A surface that mixes greasy and charged side chains sets a binder two chemical tasks: cover the hydrocarbon, and avoid stranding charges away from both water and a partner. The helical site considered here, on a hemerythrin family protein from an unclassified Campylobacter, is such a surface.

The target sequence is: MLSIEFLKQLKDHAKYEEKYMKRIAYPYIDIHMKEHKKIMSSLASLVKNTSNINEFKTKFSDFIDDNIIKHILEEDIKYANFKKKRICFLYLWMLK

The starting design, an 83-residue minibinder, is: NEEEAERELKEAIAIYEEIMRILYKYGRKDLAGIVESAFRILMALVKAAPPSEKVSDLKMLVRILKKIYKKVVKLGKIEEEQQ

Backbone model:
Amino acid sequence: MLSIEFLKQLKDHAKYEEKYMKRIAYPYIDIHMKEHKKIMSSLASLVKNTSNINEFKTKFSDFIDDNIIKHILEEDIKYANFKKKRICFLYLWMLK
Amino acid sequence: NEEEAERELKEAIAIYEEIMRILYKYGRKDLAGIVESAFRILMALVKAAPPSEKVSDLKMLVRILKKIYKKVVKLGKIEEEQQ
Repeated sequence: MLSIEFLKQLKDHAKYEEKYMKRIAYPYIDIHMKEHKKIMSSLASLVKNTSNINEFKTKFSDFIDDNIIKHILEEDIKYANFKKKRICFLYLWMLK
Repeated sequence: NEEEAERELKEAIAIYEEIMRILYKYGRKDLAGIVESAFRILMALVKAAPPSEKVSDLKMLVRILKKIYKKVVKLGKIEEEQQ
């Protein structure tokens, strides 16, 4: 139940970001979307293959560290920085 | 131990609420949904844990939330510089 909702939130996040990244022509969109697919597959596998609660606790904690924090949040920081650089570049280009 | 568990729980909730405040402030409802879903699963694991594991599990939750908070604050600083 909660894990199905989590997969839904990951899917909604991927859809939201894909639309925005296409709109701003983000150069690493394919890599980013590929990582989203891997993350969703990893969660589904963890839920399907783990029935021991202590094992699930450990694996879910590692999943958060590796996939939410390390990949999703770090990749979002990267594209926020790209957005900043693009705005700055367009501003400087217009001043020339 | 019960006092320590209560302190850890209050800290986890405070960090979670600040993460959510930042994410909604910068229009990242998509990330807020991910963090909320993760938080609900982790809280369910804490609630299911035997009394002897509650403090340890709550410390794990706080540790995870602090890591998320660090990244969310960094994201917020980048967004703030663009405003």

The binder's second helix lies along the target's Phe6, His13 and Phe60, while its third runs from the target's Lys57 to Lys84. Every structure and binding effect here comes from computation, and none from measurement. Each trial mutates the running best, initially the starting design, and is compared with it.

If the binder is given R28Y, D57K and K71L, it is predicted to bind much less strongly. No reliable bound structure emerges, so only the old contacts offer clues. The binder's loop residue Arg28 forms salt bridges with the target's Glu17 and Asp76, and in the third helix its Asp57 pairs with the target's Lys57 and its Lys71 with Glu74. Removing or reversing all those charges probably costs too much attraction.

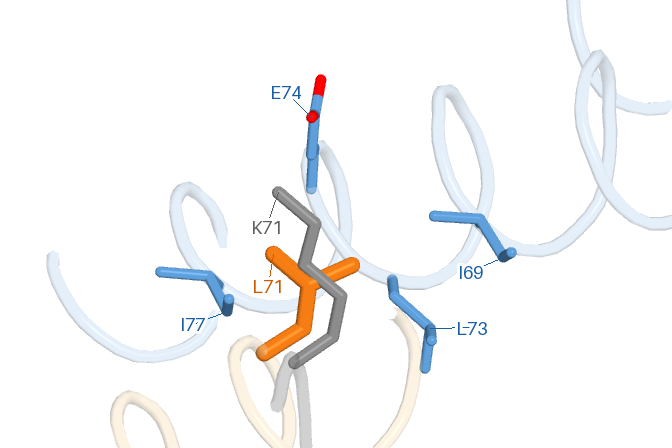
K71L beside the target's Ile69, Leu73, Glu74 and Ile77, with the old side chain gray, the new one orange and target residues blue. Here and below, any dashes link polar atoms that lie close in one sampled model; the discussion ignores those that don't recur across predictions.

The predicted effect of A49S and Q82M is stronger binding. In a binder loop, Ser49 offers a hydroxyl that alanine lacks and hydrogen-bonds to the target's Lys57. Near the binder's end, Met82 gives up glutamine's hydrogen bond to the backbone of the target's Ala80 but lies against Lys83, Lys84 and Ile87. Flexible, nonpolar methionine plausibly suits the isoleucine and the lysines' hydrocarbon stems. Either mutation could be responsible, and both carry forward in the new running best.

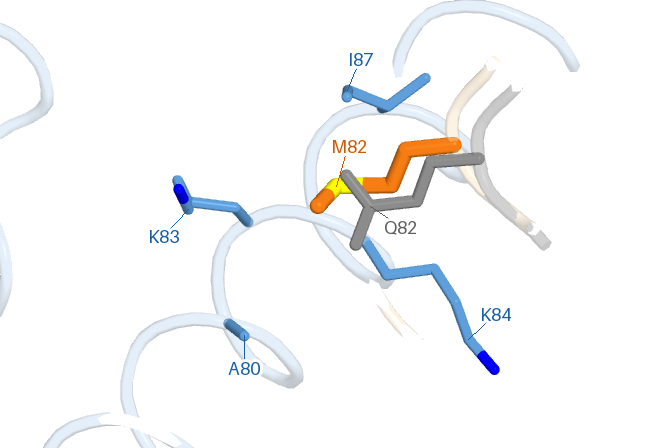
Q82M with the target's Ala80, Lys83, Lys84 and Ile87.

With E2P and V55A in place, the target is expected to be engaged about as well as by the running best. These positions, in the first and third helices, make no lasting contact with the target before or after, which probably explains the indifference. Neither mutation is kept.

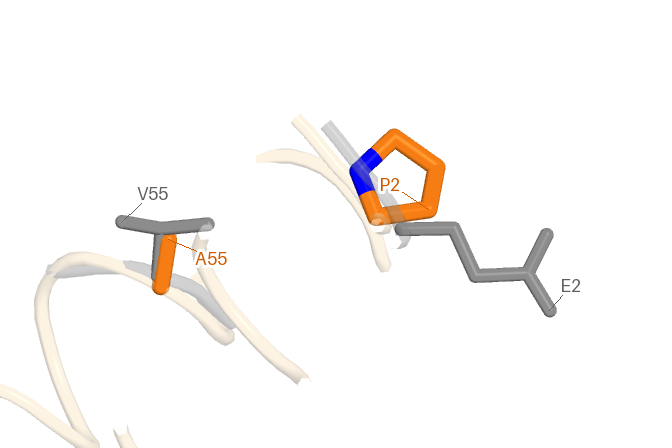
E2P and V55A, with no target residue near enough to draw.

Mutated by R28W, I64V and I78F, the binder is predicted to hold the target far more weakly. The model finds no convincing way to seat it. Tryptophan cannot replace Arg28's salt bridges, valine shortens the side chain facing the target's Ser61, and phenylalanine adds bulk where Ile78 meets the target's Ala80, Asn81 and Lys84. Any of these could contribute.

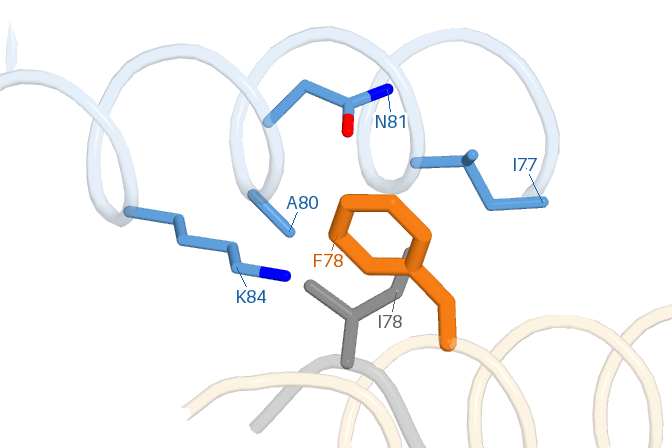
I78F with the target's Ile77, Ala80, Asn81 and Lys84.

The computed result of L31A and S49N is much weaker binding. Early in the second helix, Leu31 fills space against the target's His13, Leu73 and Asp76, whereas alanine only grazes His13. Asn49 hydrogen-bonds to the target's Asn54 in place of Lys57. A gap left by the leucine is a plausible cause, though the switch of partner may also matter.

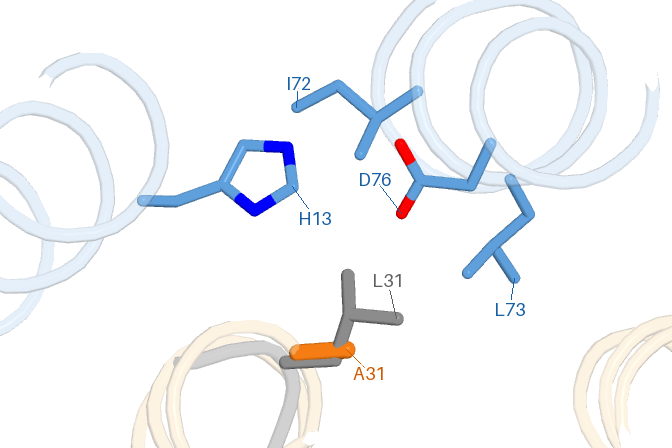
L31A with the target's His13, Ile72, Leu73 and Asp76.

With I34V, L42M and L75G, predicted binding roughly matches the running best. In the second helix, Val34 loses the target's Phe6 but keeps Gln9, Leu10, His13 and Ile68, and Met42 takes over leucine's contact with Phe60. In the third, Gly75 all but lets go of the target's Ile77. These contacts seem to allow some trimming, unless gains and losses cancel. The running best stays as it is.

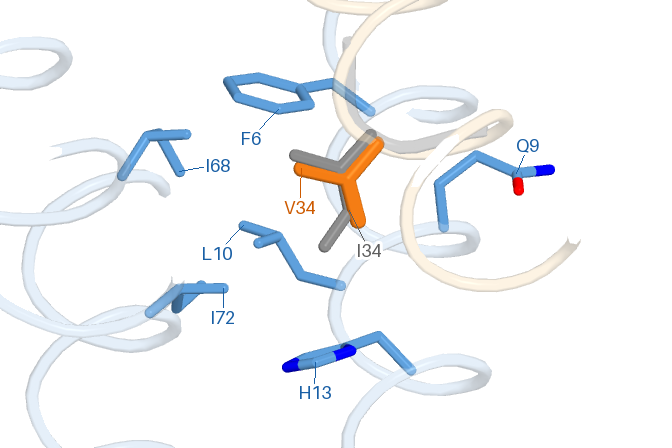
I34V among the target's Phe6, Gln9, Leu10, His13, Ile68 and Ile72.

If the binder takes I34L, E53K and D57K, it is expected to bind far less strongly. Leu34 keeps most of isoleucine's neighbors but loses the target's His13. The binder's Glu53 and Asp57 both form salt bridges with the target's Lys57, and as lysines neither stays in touch with the target. Turning an acidic pair positive beside a lysine is the likeliest culprit.

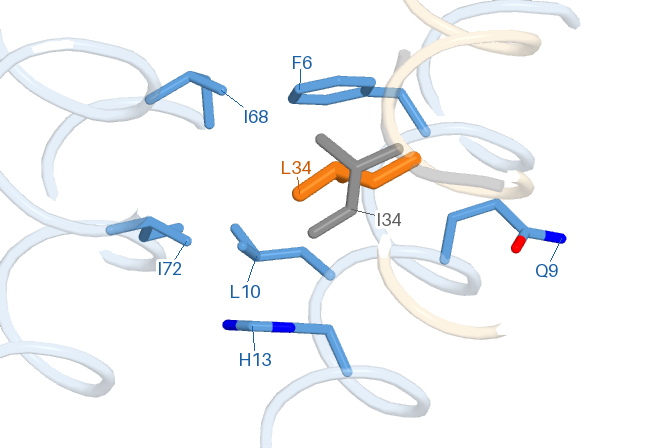
I34L among the target's Phe6, Gln9, Leu10, His13, Ile68 and Ile72.

The predicted effect of R28S and M82Y is a large drop in binding. Short, neutral Ser28 gives up arginine's contact with the target's Tyr16 and its bridges to Glu17 and Asp76. Tyr82 still reaches the target's Ile87 but leaves Lys83 and Lys84, perhaps because a rigid ring follows them less easily than methionine does.

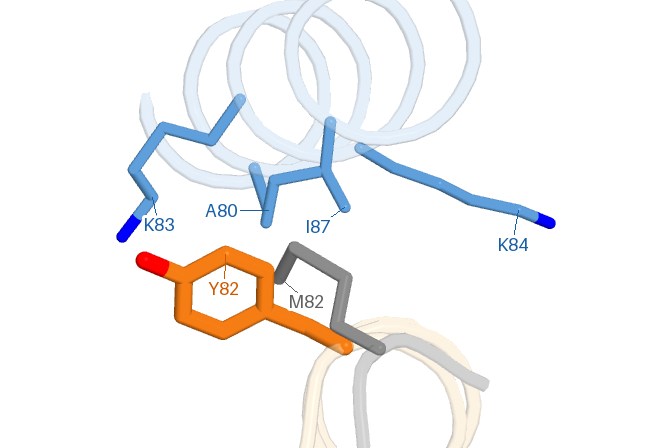
M82Y with the target's Ala80, Lys83, Lys84 and Ile87.

With D30Q and K71W in place, the modelled binder engages the target far worse than the running best does. Gln30, in the second helix, removes a negative charge near the target's Glu17 and Asp76 but loses aspartate's hydrogen bond to His13. Trp71 touches the same target residues as lysine yet cannot form the salt bridge with Glu74, and the binder's Arg28 also loses its bridge to Glu17. These polar partnerships apparently outweigh any relief from repulsion.

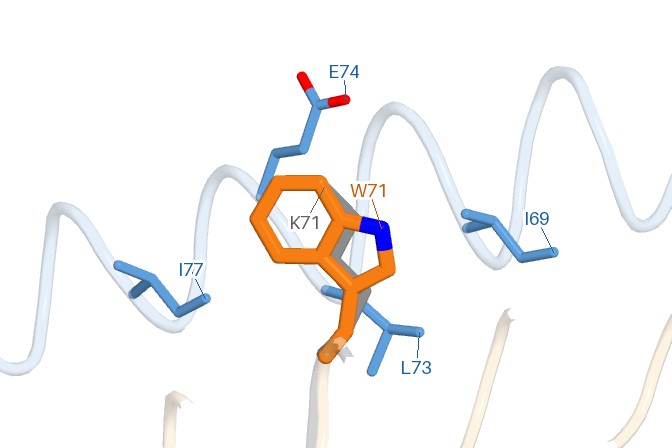
K71W with the target's Ile69, Leu73, Glu74 and Ile77.

Given G33K, I41N and E81D, the binder is predicted to bind less strongly. Lys33 settles against the target's Gln9, and Asp81 preserves the salt bridge with Lys84. In the second helix, Asn41 gains a hydrogen bond to the backbone of the target's Leu2 but loses isoleucine's contact with Phe6. A polar amide in this oily patch is the natural suspect.

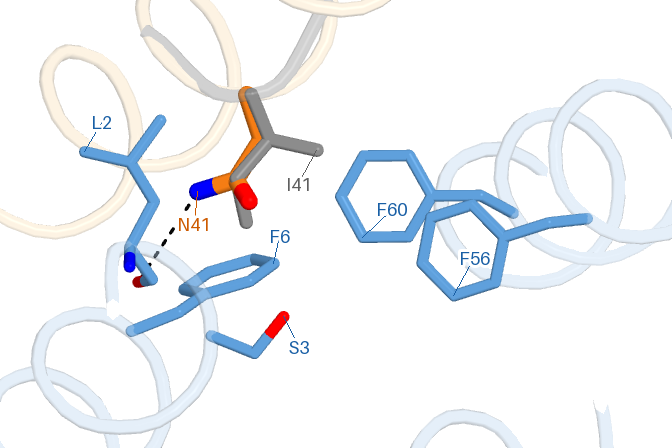
I41N with the target's Leu2, Ser3, Phe6, Phe56 and Phe60.

The expected effect of N1S, E36R and L42F is that binding gets stronger. Positions 1 and 36 stay clear of the target before and after. Phe42 keeps leucine's contact with the target's Phe60 and extends to Ser61, which the binder's Met60 now touches too. The broad aromatic ring probably covers this surface better, although the charge reversal at 36 could help from a distance. All three mutations join the running best.

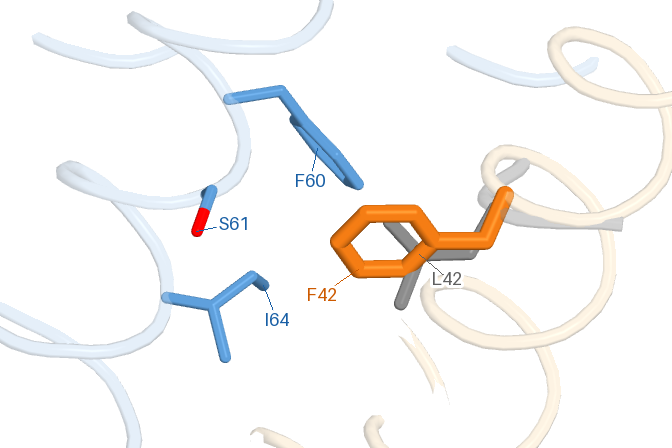
L42F with the target's Phe60, Ser61 and Ile64.

With F42N and K71I, the target is predicted to be engaged worse than by the running best. Small, polar Asn42 still meets the target's Phe60 but no longer reaches Ser61. Ile71 loses both the contact with the target's Ile69 and the salt bridge to Glu74. Lysine may suit this spot because it offers a greasy stem and a charged tip together.

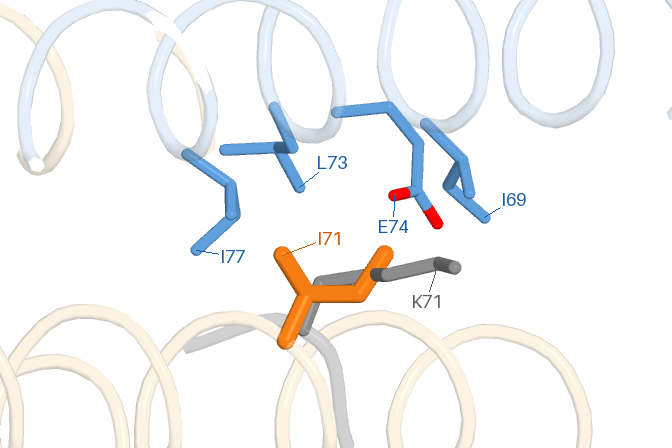
K71I with the target's Ile69, Leu73, Glu74 and Ile77.

If A44F and L75E are introduced, the binder is expected to bind less strongly. Phe44, in the second helix, rests on the target's Leu2, which alanine only brushes. Glu75 abandons the target's Ile77 and brings a negative charge near Asp76. Since the earlier design with glycine at 75 holds its ground, repulsion seems a better explanation than the missing leucine.

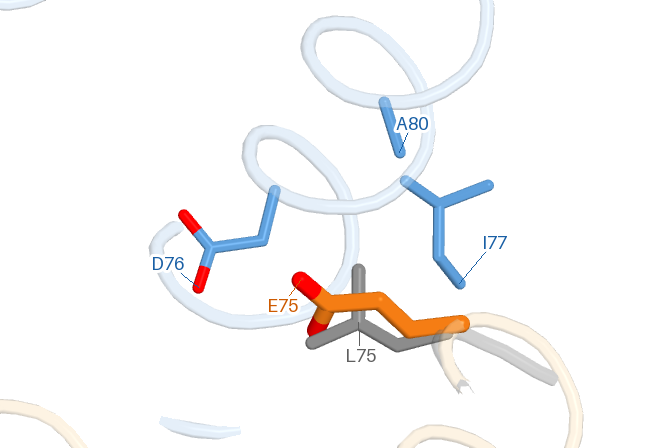
L75E with the target's Asp76, Ile77 and Ala80.

The predicted outcome of L9E and M82N is weaker binding. Asn82 retains only the target's Lys84, giving up methionine's reach to Lys83 and Ile87. Position 9, in the first helix, is away from the target with either residue, though a charge there might unsettle the binder's own fold.

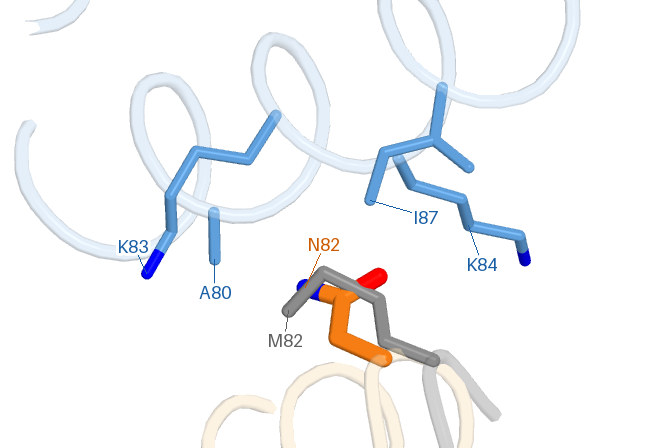
M82N with the target's Ala80, Lys83, Lys84 and Ile87.

With D30L and S37L in place, predicted binding falls far below that of the running best. Leu37 spreads from the target's Phe6 onto Glu5 and Gln9, and Leu30 makes a backbone hydrogen bond to Gln9. However, aspartate's hydrogen bond to the target's His13 disappears, and the binder's Arg28 slips off Tyr16. The added hydrocarbon does not appear to make up for those losses.

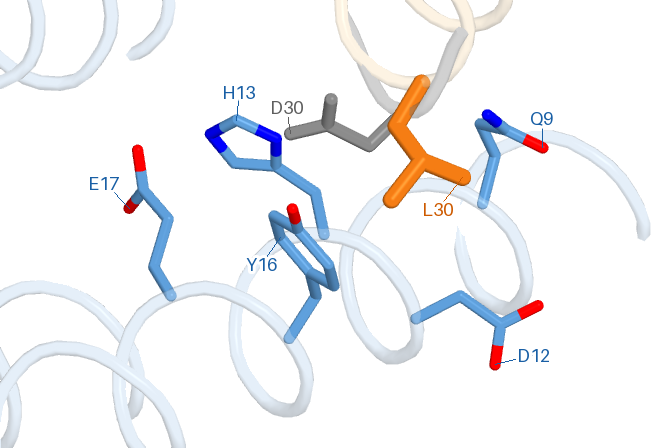
D30L with the target's Gln9, Asp12, His13, Tyr16 and Glu17.

Mutated by R28E, F42M and I64Y, the binder is predicted to bind much less strongly. Glu28 loses all of arginine's contacts, as one might expect of an acid facing the target's Glu17 and Asp76. Met42 keeps the target's Phe60 but drops Ser61, while Tyr64 extends from Ser61 to Asp65. The charge reversal is the leading suspect.

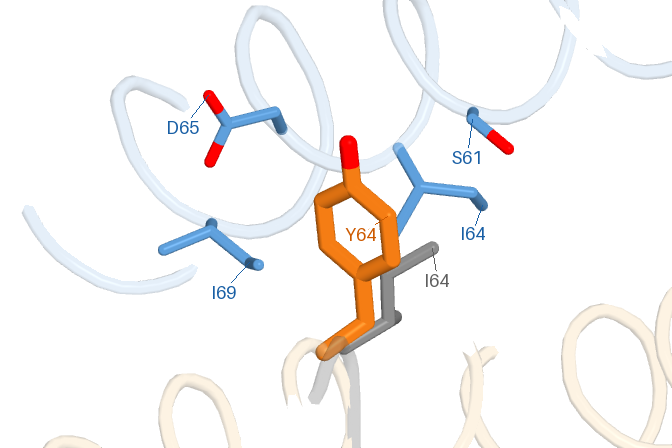
I64Y with the target's Ser61, Ile64, Asp65 and Ile69.

The best design overall combines A49S and Q82M with N1S, E36R and L42F, and is predicted to bind far better than the start, with a confidently modelled interface.

Its sequence is: SEEEAERELKEAIAIYEEIMRILYKYGRKDLAGIVRSAFRIFMALVKASPPSEKVSDLKMLVRILKKIYKKVVKLGKIEEEMQ

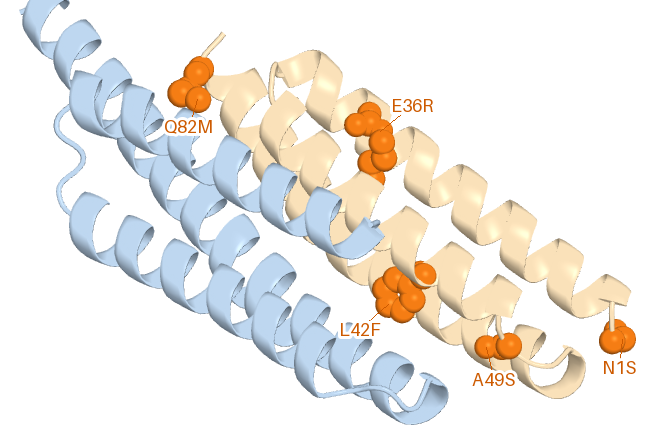
The final complex, with the target pale blue, the binder pale orange and side chains that differ from the start as orange spheres.

Because mutations always come in groups, the role of any one position remains an inference. The predictions favor nonpolar side chains along the binder's second helix: leucine at 31 against the target's His13 and Leu73, isoleucine or valine at 34 by Leu10, isoleucine at 41 by Phe6, and phenylalanine at 42 by Phe60. They also favor methionine at 82, reaching the target's Lys83, Lys84 and Ile87.

Around these, they favor matched polar partners: the binder's Arg28 for the target's Glu17 and Asp76, Asp30 for His13, Lys71 for Glu74, and Ser49, Glu53 and Asp57 for Lys57. The changes to avoid are positive charges facing the target's Lys57, new acids near its Asp76, asparagine at binder positions 41, 42 or 82, and greasy side chains that displace an existing salt bridge or the hydrogen bond to the target's His13.